Engineer: What kind of surface does this 65-residue minibinder cover on its target, an endonuclease?
The target sequence, possibly a single domain, is MQISKISNRCGNYERIATLELGTGLRAIVADMKLREKERRTEVAPGLEVHTTSKRLRCFANHGTTCSSCGLEATHFAVERTATKKGSDGPFHMNMWGFRDGEEVIFTHDHTVSRANGGADAQHNMTTMCGPCNWEKGLRERV
The starting binder is MKGKSIAEMTNEELEELIKEIKEKVEKLKEKLDGDDLSDDDYDYHEFEIEYYEYVIKHIERILAQ

Folding the sequences together gives this model.
């Protein structure tokens, strides 16, 4: 299990593992049949994370390729960000890819935004890389 | 600024955007310490923080050029 700490200009991330795409997707799929509000799954020995969220289900349901630009994700990371209470919160998973040697975060995107009345449901979601999603959201938010 | 991409923004506009995003991040961190979050809301707010910090890093690279 890899343990690393990510730092950026806005704060510190605590990354404690990376997972192959298949391993992360299997964890998400295994949890999709559990109660919607239950969230802790052991994705590796001794490592429990959030694996049953609408965001993560989007990746299992709609794939791991950006629907806008075609960038393919490469891995999941088990990580969390600092809160004002420190690192006491649960870990969750993010999906990442690479572009030009740098990690690119992936997200879910609402085809019709929630602000415009779109449902918070899988049929109104697609997988999108961060840069594509940011440009779309920026145009809509400002 | 509506409909304006990051590539179309001036350095002053980008600096103001970073300020706005940083304020959103601080509010999200306060929400993570709150009591009434569902597991799905907690997951989403943690992701939002990481997403916004990723965006700030991207803008700061542009400003450094």

Analyst: It covers strands, helices and loops where aromatic and aliphatic side chains lie among many charged ones. The structures and binding effects here are all computed, and it would take experiments to confirm them.

Engineer: What does p.Phe47Tyr do in the binder's second helix?

Analyst: Predicted binding is about the same, so the starting design remains the baseline. Phenylalanine rests against the target's Arg55, Ile105 and Thr107. With the added hydroxyl, the pose shifts and the ring meets Asn133 and Trp134 instead, while binder Ile6, Leu17 and Ile21 leave that tryptophan. The gains and losses seem to cancel.

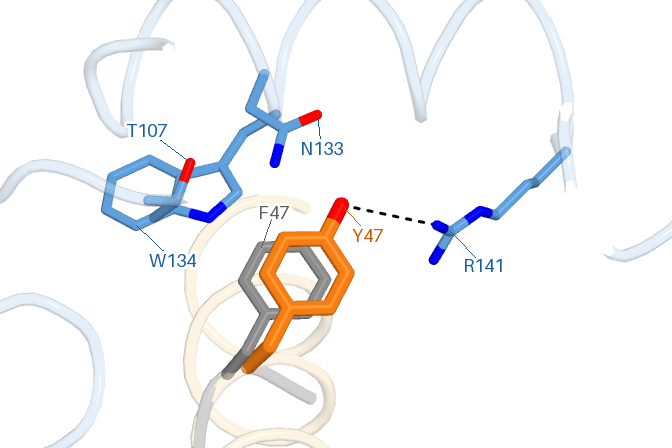
The p.Phe47Tyr site, with the old binder laid onto the new pose, shows the old side chain in gray, the new in orange, and target Thr107, Asn133, Trp134 and Arg141 in blue. Only one of the repeated predictions is pictured each time, with dashes for its possible hydrogen bonds; the text goes by what most predictions agree on, which may be fewer bonds.

Engineer: And p.Ser5Gly, in the opening loop?

Analyst: This mutant scores above the baseline and replaces it. Neither residue does more than graze the target, but binder Glu8 and Glu20 gain salt bridges to target Arg139 and Arg141, and binder Ile6 settles against target Leu138. Glycine's flexibility may let the loop sit better, although binder Leu17 and Ile21 lose target Trp134.

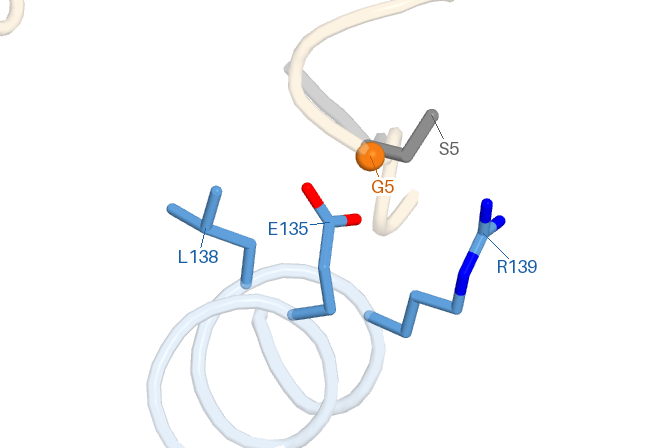
The p.Ser5Gly site is shown with target Glu135, Leu138 and Arg139.

Engineer: How about reversing a charge in the second helix with p.Asp40Lys?

Analyst: Predicted binding is weaker, so Asp40 stays. The aspartate touches target Ser53 and holds Lys54 through a salt bridge and a hydrogen bond to its backbone. Lysine contacts only target His50, probably repelled by this basic patch, and binder Asp43 also loses its bonds to target Ser53 and Arg55.

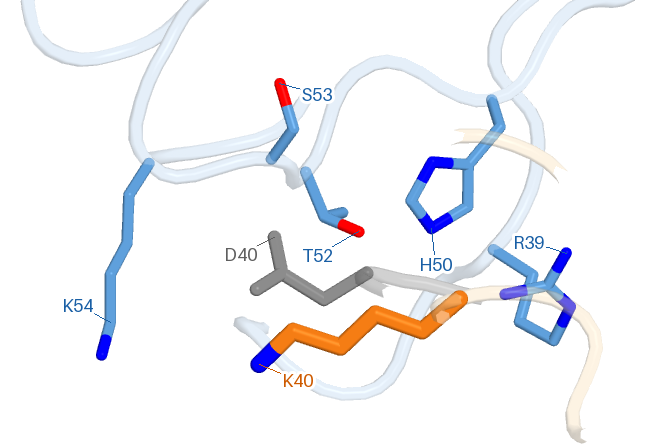
Target His50, Ser53 and Lys54 are drawn around p.Asp40Lys.

Engineer: What about p.Tyr51Leu, midway along that helix?

Analyst: It scores level with the baseline and is not kept. Leucine preserves the packing against target Gly130 and Trp134 but gives up tyrosine's hydrogen bonds to Asn133 and the Trp134 backbone. New contacts from binder Leu17 and Tyr52 to that tryptophan may compensate.

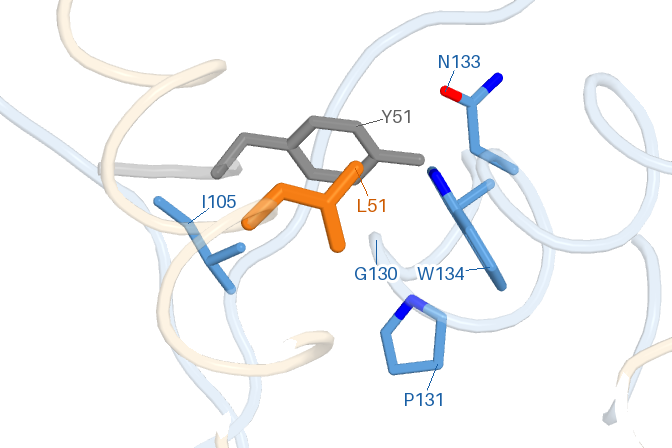
The p.Tyr51Leu site appears beside target Gly130, Asn133 and Trp134.

Engineer: How does p.Lys29Glu fare in the first helix?

Analyst: It is predicted to strengthen binding and joins the baseline. The lysine only skims target Asn12 and Ala82, whereas glutamate forms a salt bridge with target Lys84. That charge pairing plausibly explains the gain, along with a new hydrogen bond from binder Tyr42 to the backbone of target Pro90.

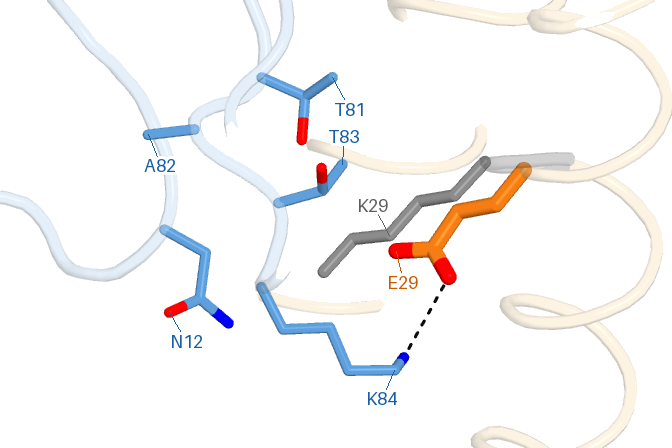
The p.Lys29Glu site is shown with target Asn12, Ala82 and Lys84.

Engineer: Back in the second helix, what does p.Asp43Glu do?

Analyst: The mutant scores below the baseline and is dropped. Aspartate hydrogen-bonds to target Ser53 and His92 while pairing with Arg55. Glutamate keeps the salt bridge but loses the hydrogen bonds, and binder Asp40 loses its bond to the target's Lys54 backbone. The extra methylene apparently makes the side chain too long for this network.

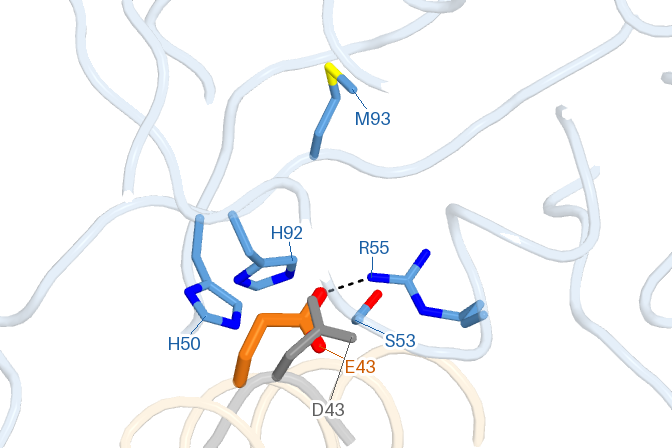
Target His50, Ser53, Arg55 and His92 surround p.Asp43Glu.

Engineer: And p.Ser38Glu, in the loop between the helices?

Analyst: Predicted binding is far weaker, so serine stays. It lightly brushes the target's Glu38, and an added acid could be repelled there. That is only a guess, because the mutant cannot be placed reliably on the target.

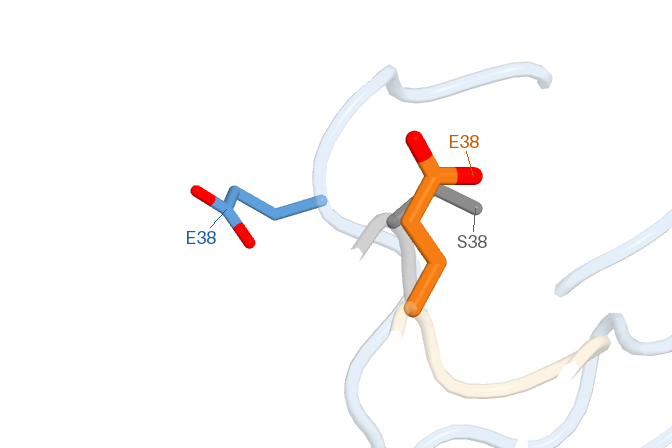
The binder's p.Ser38Glu is shown near the target's Glu38.

Engineer: What happens with p.Lys57Tyr, later in the second helix?

Analyst: Predicted binding hardly changes, and the baseline stands. Lysine sits at the fringe of target Cys10 and Gly11, while the tyrosine ring leans on Cys10. Binder Asp39 also gains a salt bridge to target Arg40, yet these additions bring no clear benefit.

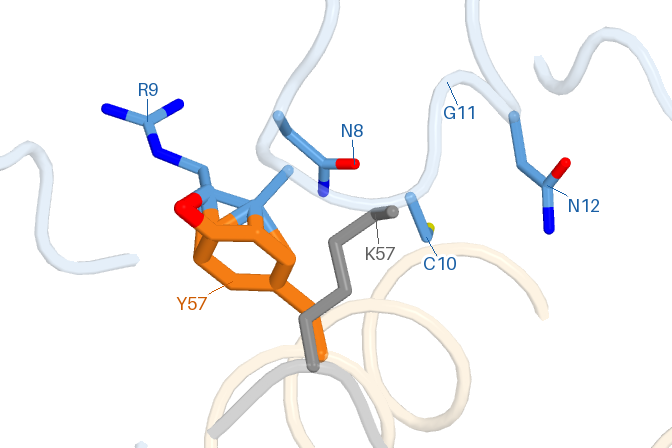
The p.Lys57Tyr site appears with target Arg9, Cys10 and Gly11.

Engineer: What about p.Tyr54Ile, a turn earlier?

Analyst: Predicted binding is stronger, making this the new baseline. Tyrosine lies against target Trp96, Val104, Ile105 and Trp134 and hydrogen-bonds to the Glu103 backbone. Isoleucine loses that bond, keeps Ile105 and Trp134, and picks up target Cys10 and Tyr13. A smaller side chain may fit more easily among these bulky neighbors.

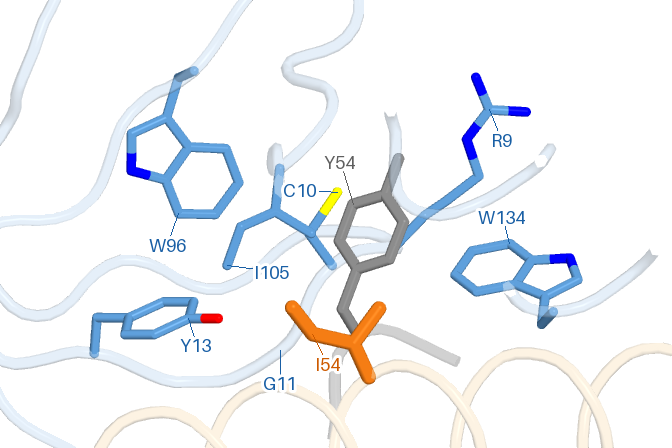
Target Cys10, Tyr13, Trp96, Ile105 and Trp134 frame p.Tyr54Ile.

Engineer: And next door, p.Val55Lys?

Analyst: It scores far below the baseline and is discarded. Valine rests on target Trp134, and the mutant has no dependable pose to compare. Putting a charge in place of that nonpolar contact may be costly in this sequence context.

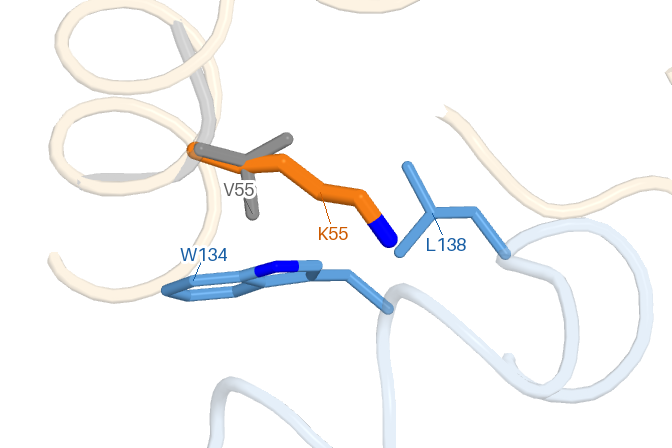
The p.Val55Lys mutant is laid onto the earlier design's pose beside target Trp134 and Leu138.

Engineer: What does p.Met1Val do at the binder's amino terminus?

Analyst: It is predicted to weaken binding greatly, so Met1 remains. The methionine has no consistent target contact in this baseline, and the mutant's placement is uncertain. The contacts do not explain the loss.

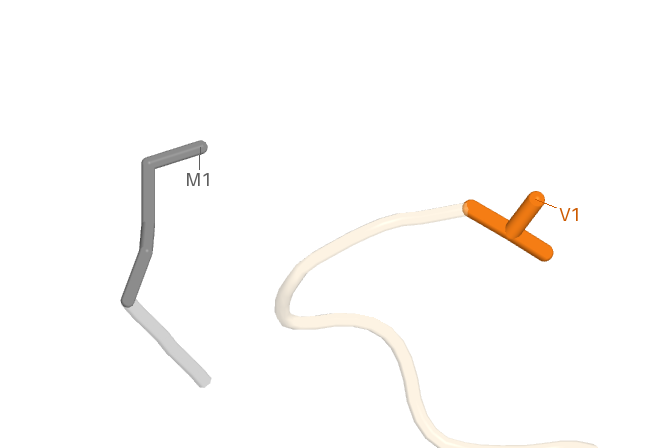
The p.Met1Val mutant is laid onto the earlier design's pose, with no target residue close enough to draw.

Engineer: How does p.Ile54Gln compare?

Analyst: It scores above the baseline and is carried forward. The pose shifts, and glutamine keeps target Ile105 and Trp134, trades Cys10 and Tyr13 for Trp96, and hydrogen-bonds to the backbones of Glu103 and Ile105. Its slender chain and amide seem to offer backbone bonding without tyrosine's bulk. Meanwhile, binder Glu50 exchanges hydrogen bonds to target His92 and Asn94 for packing against Trp96 and Ile105.

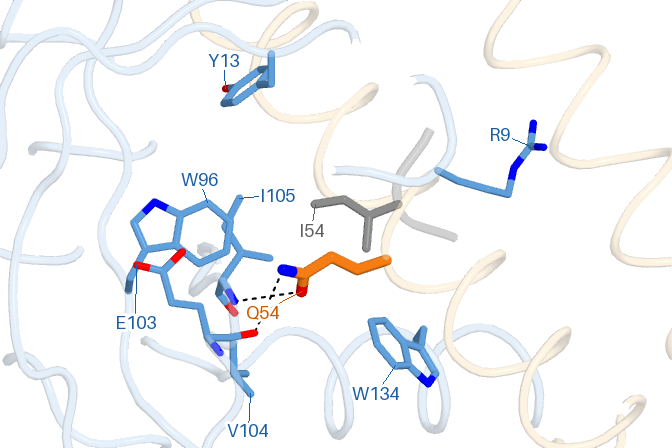
The p.Ile54Gln site is shown with target Trp96, Glu103, Ile105 and Trp134.

Engineer: With Gln54 in the binder, what does p.Val55Lys do?

Analyst: Here predicted binding is essentially unchanged, and valine stays. Lysine lies against target Trp134 as valine does, probably through its hydrocarbon stem, although binder Gln54 loses its bonds to the target backbone. The same mutation is very costly beside Ile54, so its effect appears to depend on the neighbor and the pose.

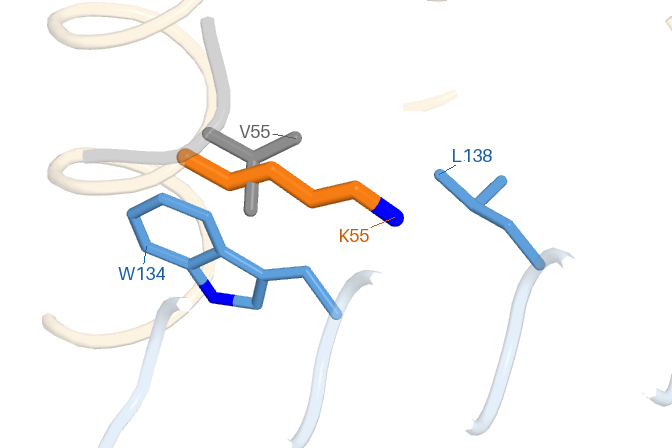
Target Trp134 and Leu138 are drawn beside p.Val55Lys.

Engineer: And p.His58Met, a turn further along?

Analyst: That mutation is predicted to weaken binding and is left out. Both side chains touch target Trp134, and no other contact changes, so the cause is unclear. Histidine's flat ring may suit the indole better than a flexible chain does.

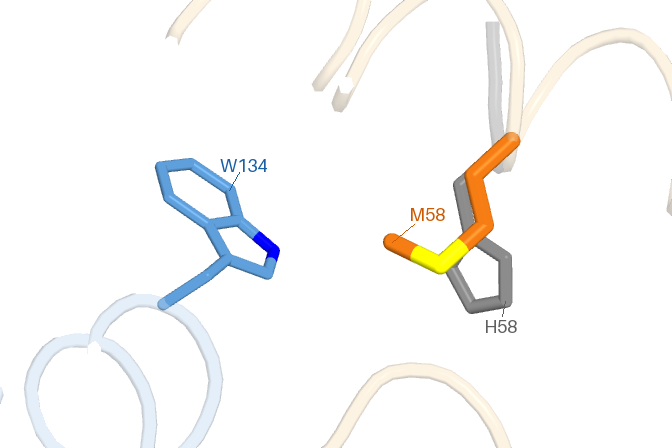
The p.His58Met site appears next to target Trp134.

Engineer: What about the adjacent p.Ile59Ala?

Analyst: It scores on a par with the baseline, which keeps isoleucine. Neither residue engages the target consistently, which probably explains the tolerance. Binder Lys2 gains a contact with target Val142, to no evident effect.

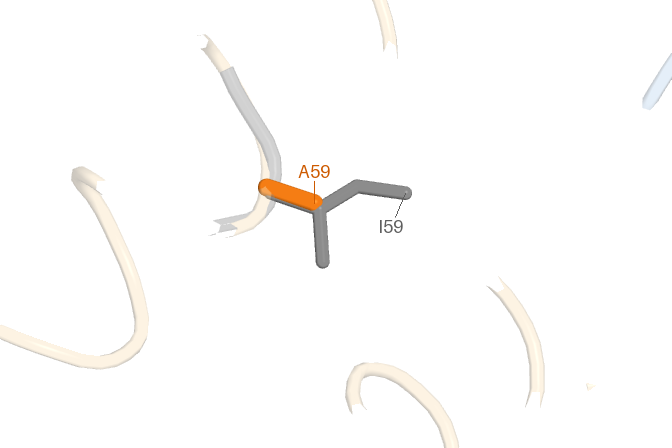
The p.Ile59Ala site has no target residue near enough to be drawn.

Engineer: How does p.Tyr51His fare?

Analyst: Predicted binding is much weaker, so Tyr51 stays. Histidine keeps only target Gly130, losing the packing and hydrogen bonds at Asn133 and Trp134. Binder Gln54 and His58 also leave that tryptophan, though Ile6, Leu17 and Ile21 reach it. Since leucine is tolerated in an earlier baseline without those hydrogen bonds, lost nonpolar packing is the likelier cause.

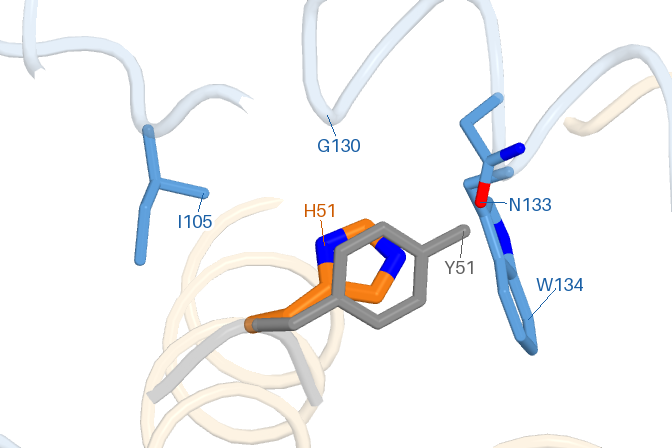
Target Ile105, Gly130, Asn133 and Trp134 surround p.Tyr51His.

Engineer: What does p.Glu60Asp do, also in the second helix?

Analyst: It leaves predicted binding about where it is and is not adopted. Glutamate has no stable partner in this baseline, while aspartate pairs with target Arg9, and binder Lys57 pairs with target Glu102. Such peripheral salt bridges may be too exposed to water to add much.

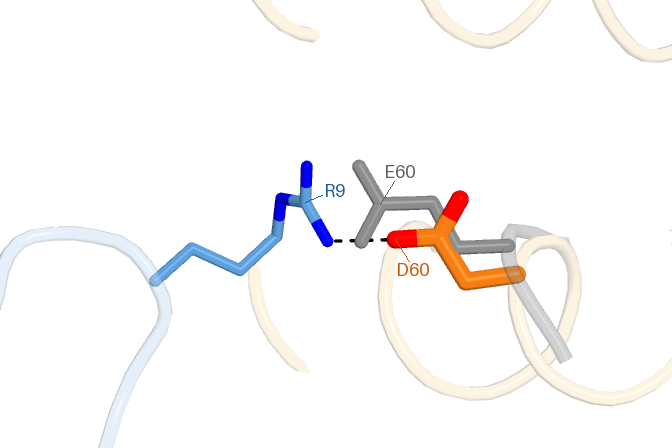
The p.Glu60Asp site is shown with target Arg9.

Engineer: Which design comes out best overall?

Analyst: The one carrying p.Ser5Gly/p.Lys29Glu/p.Tyr54Gln. It scores far above the starting design, and its interface is predicted with confidence.
Its sequence is MKGKGIAEMTNEELEELIKEIKEKVEKLEEKLDGDDLSDDDYDYHEFEIEYYEQVIKHIERILAQ

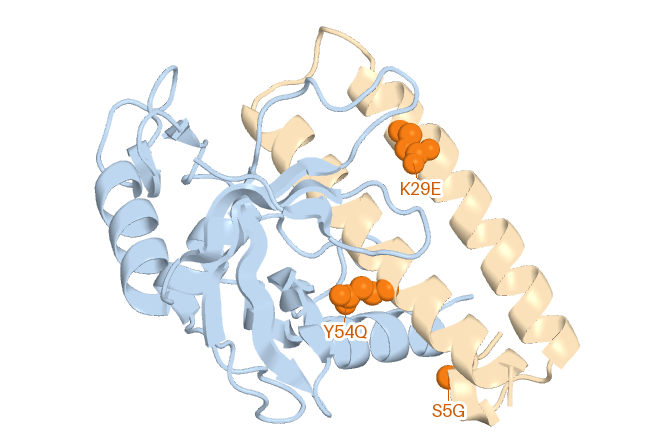
The whole final complex shows the target in pale blue and the binder in pale orange, with orange spheres marking p.Ser5Gly/p.Lys29Glu/p.Tyr54Gln.

Engineer: So what does this target want from a binder?

Analyst: The predictions favor an interface carried by the binder's second helix. At one end, Asp40 and Asp43 suit target Ser53, Lys54 and Arg55, with negative charge preferred at position 40 and a short reach at 43. In the middle, binder Phe47 covers target Ile105 and Thr107, and position 54 does best with glutamine, which both packs and bonds to the target backbone. Around target Trp134, they favor a sizeable hydrophobic side chain at binder position 51, along with Val55 and His58. Outside that helix, they favor glycine at position 5 and glutamate at 29, although the latter's salt bridge is absent from the final model.

They argue against lysine at binder position 40, glutamate at 38 or 43, histidine at 51, methionine at 58 and, for unclear reasons, valine at 1. Lysine at 55 is a risk, tolerated beside Gln54 but not beside Ile54.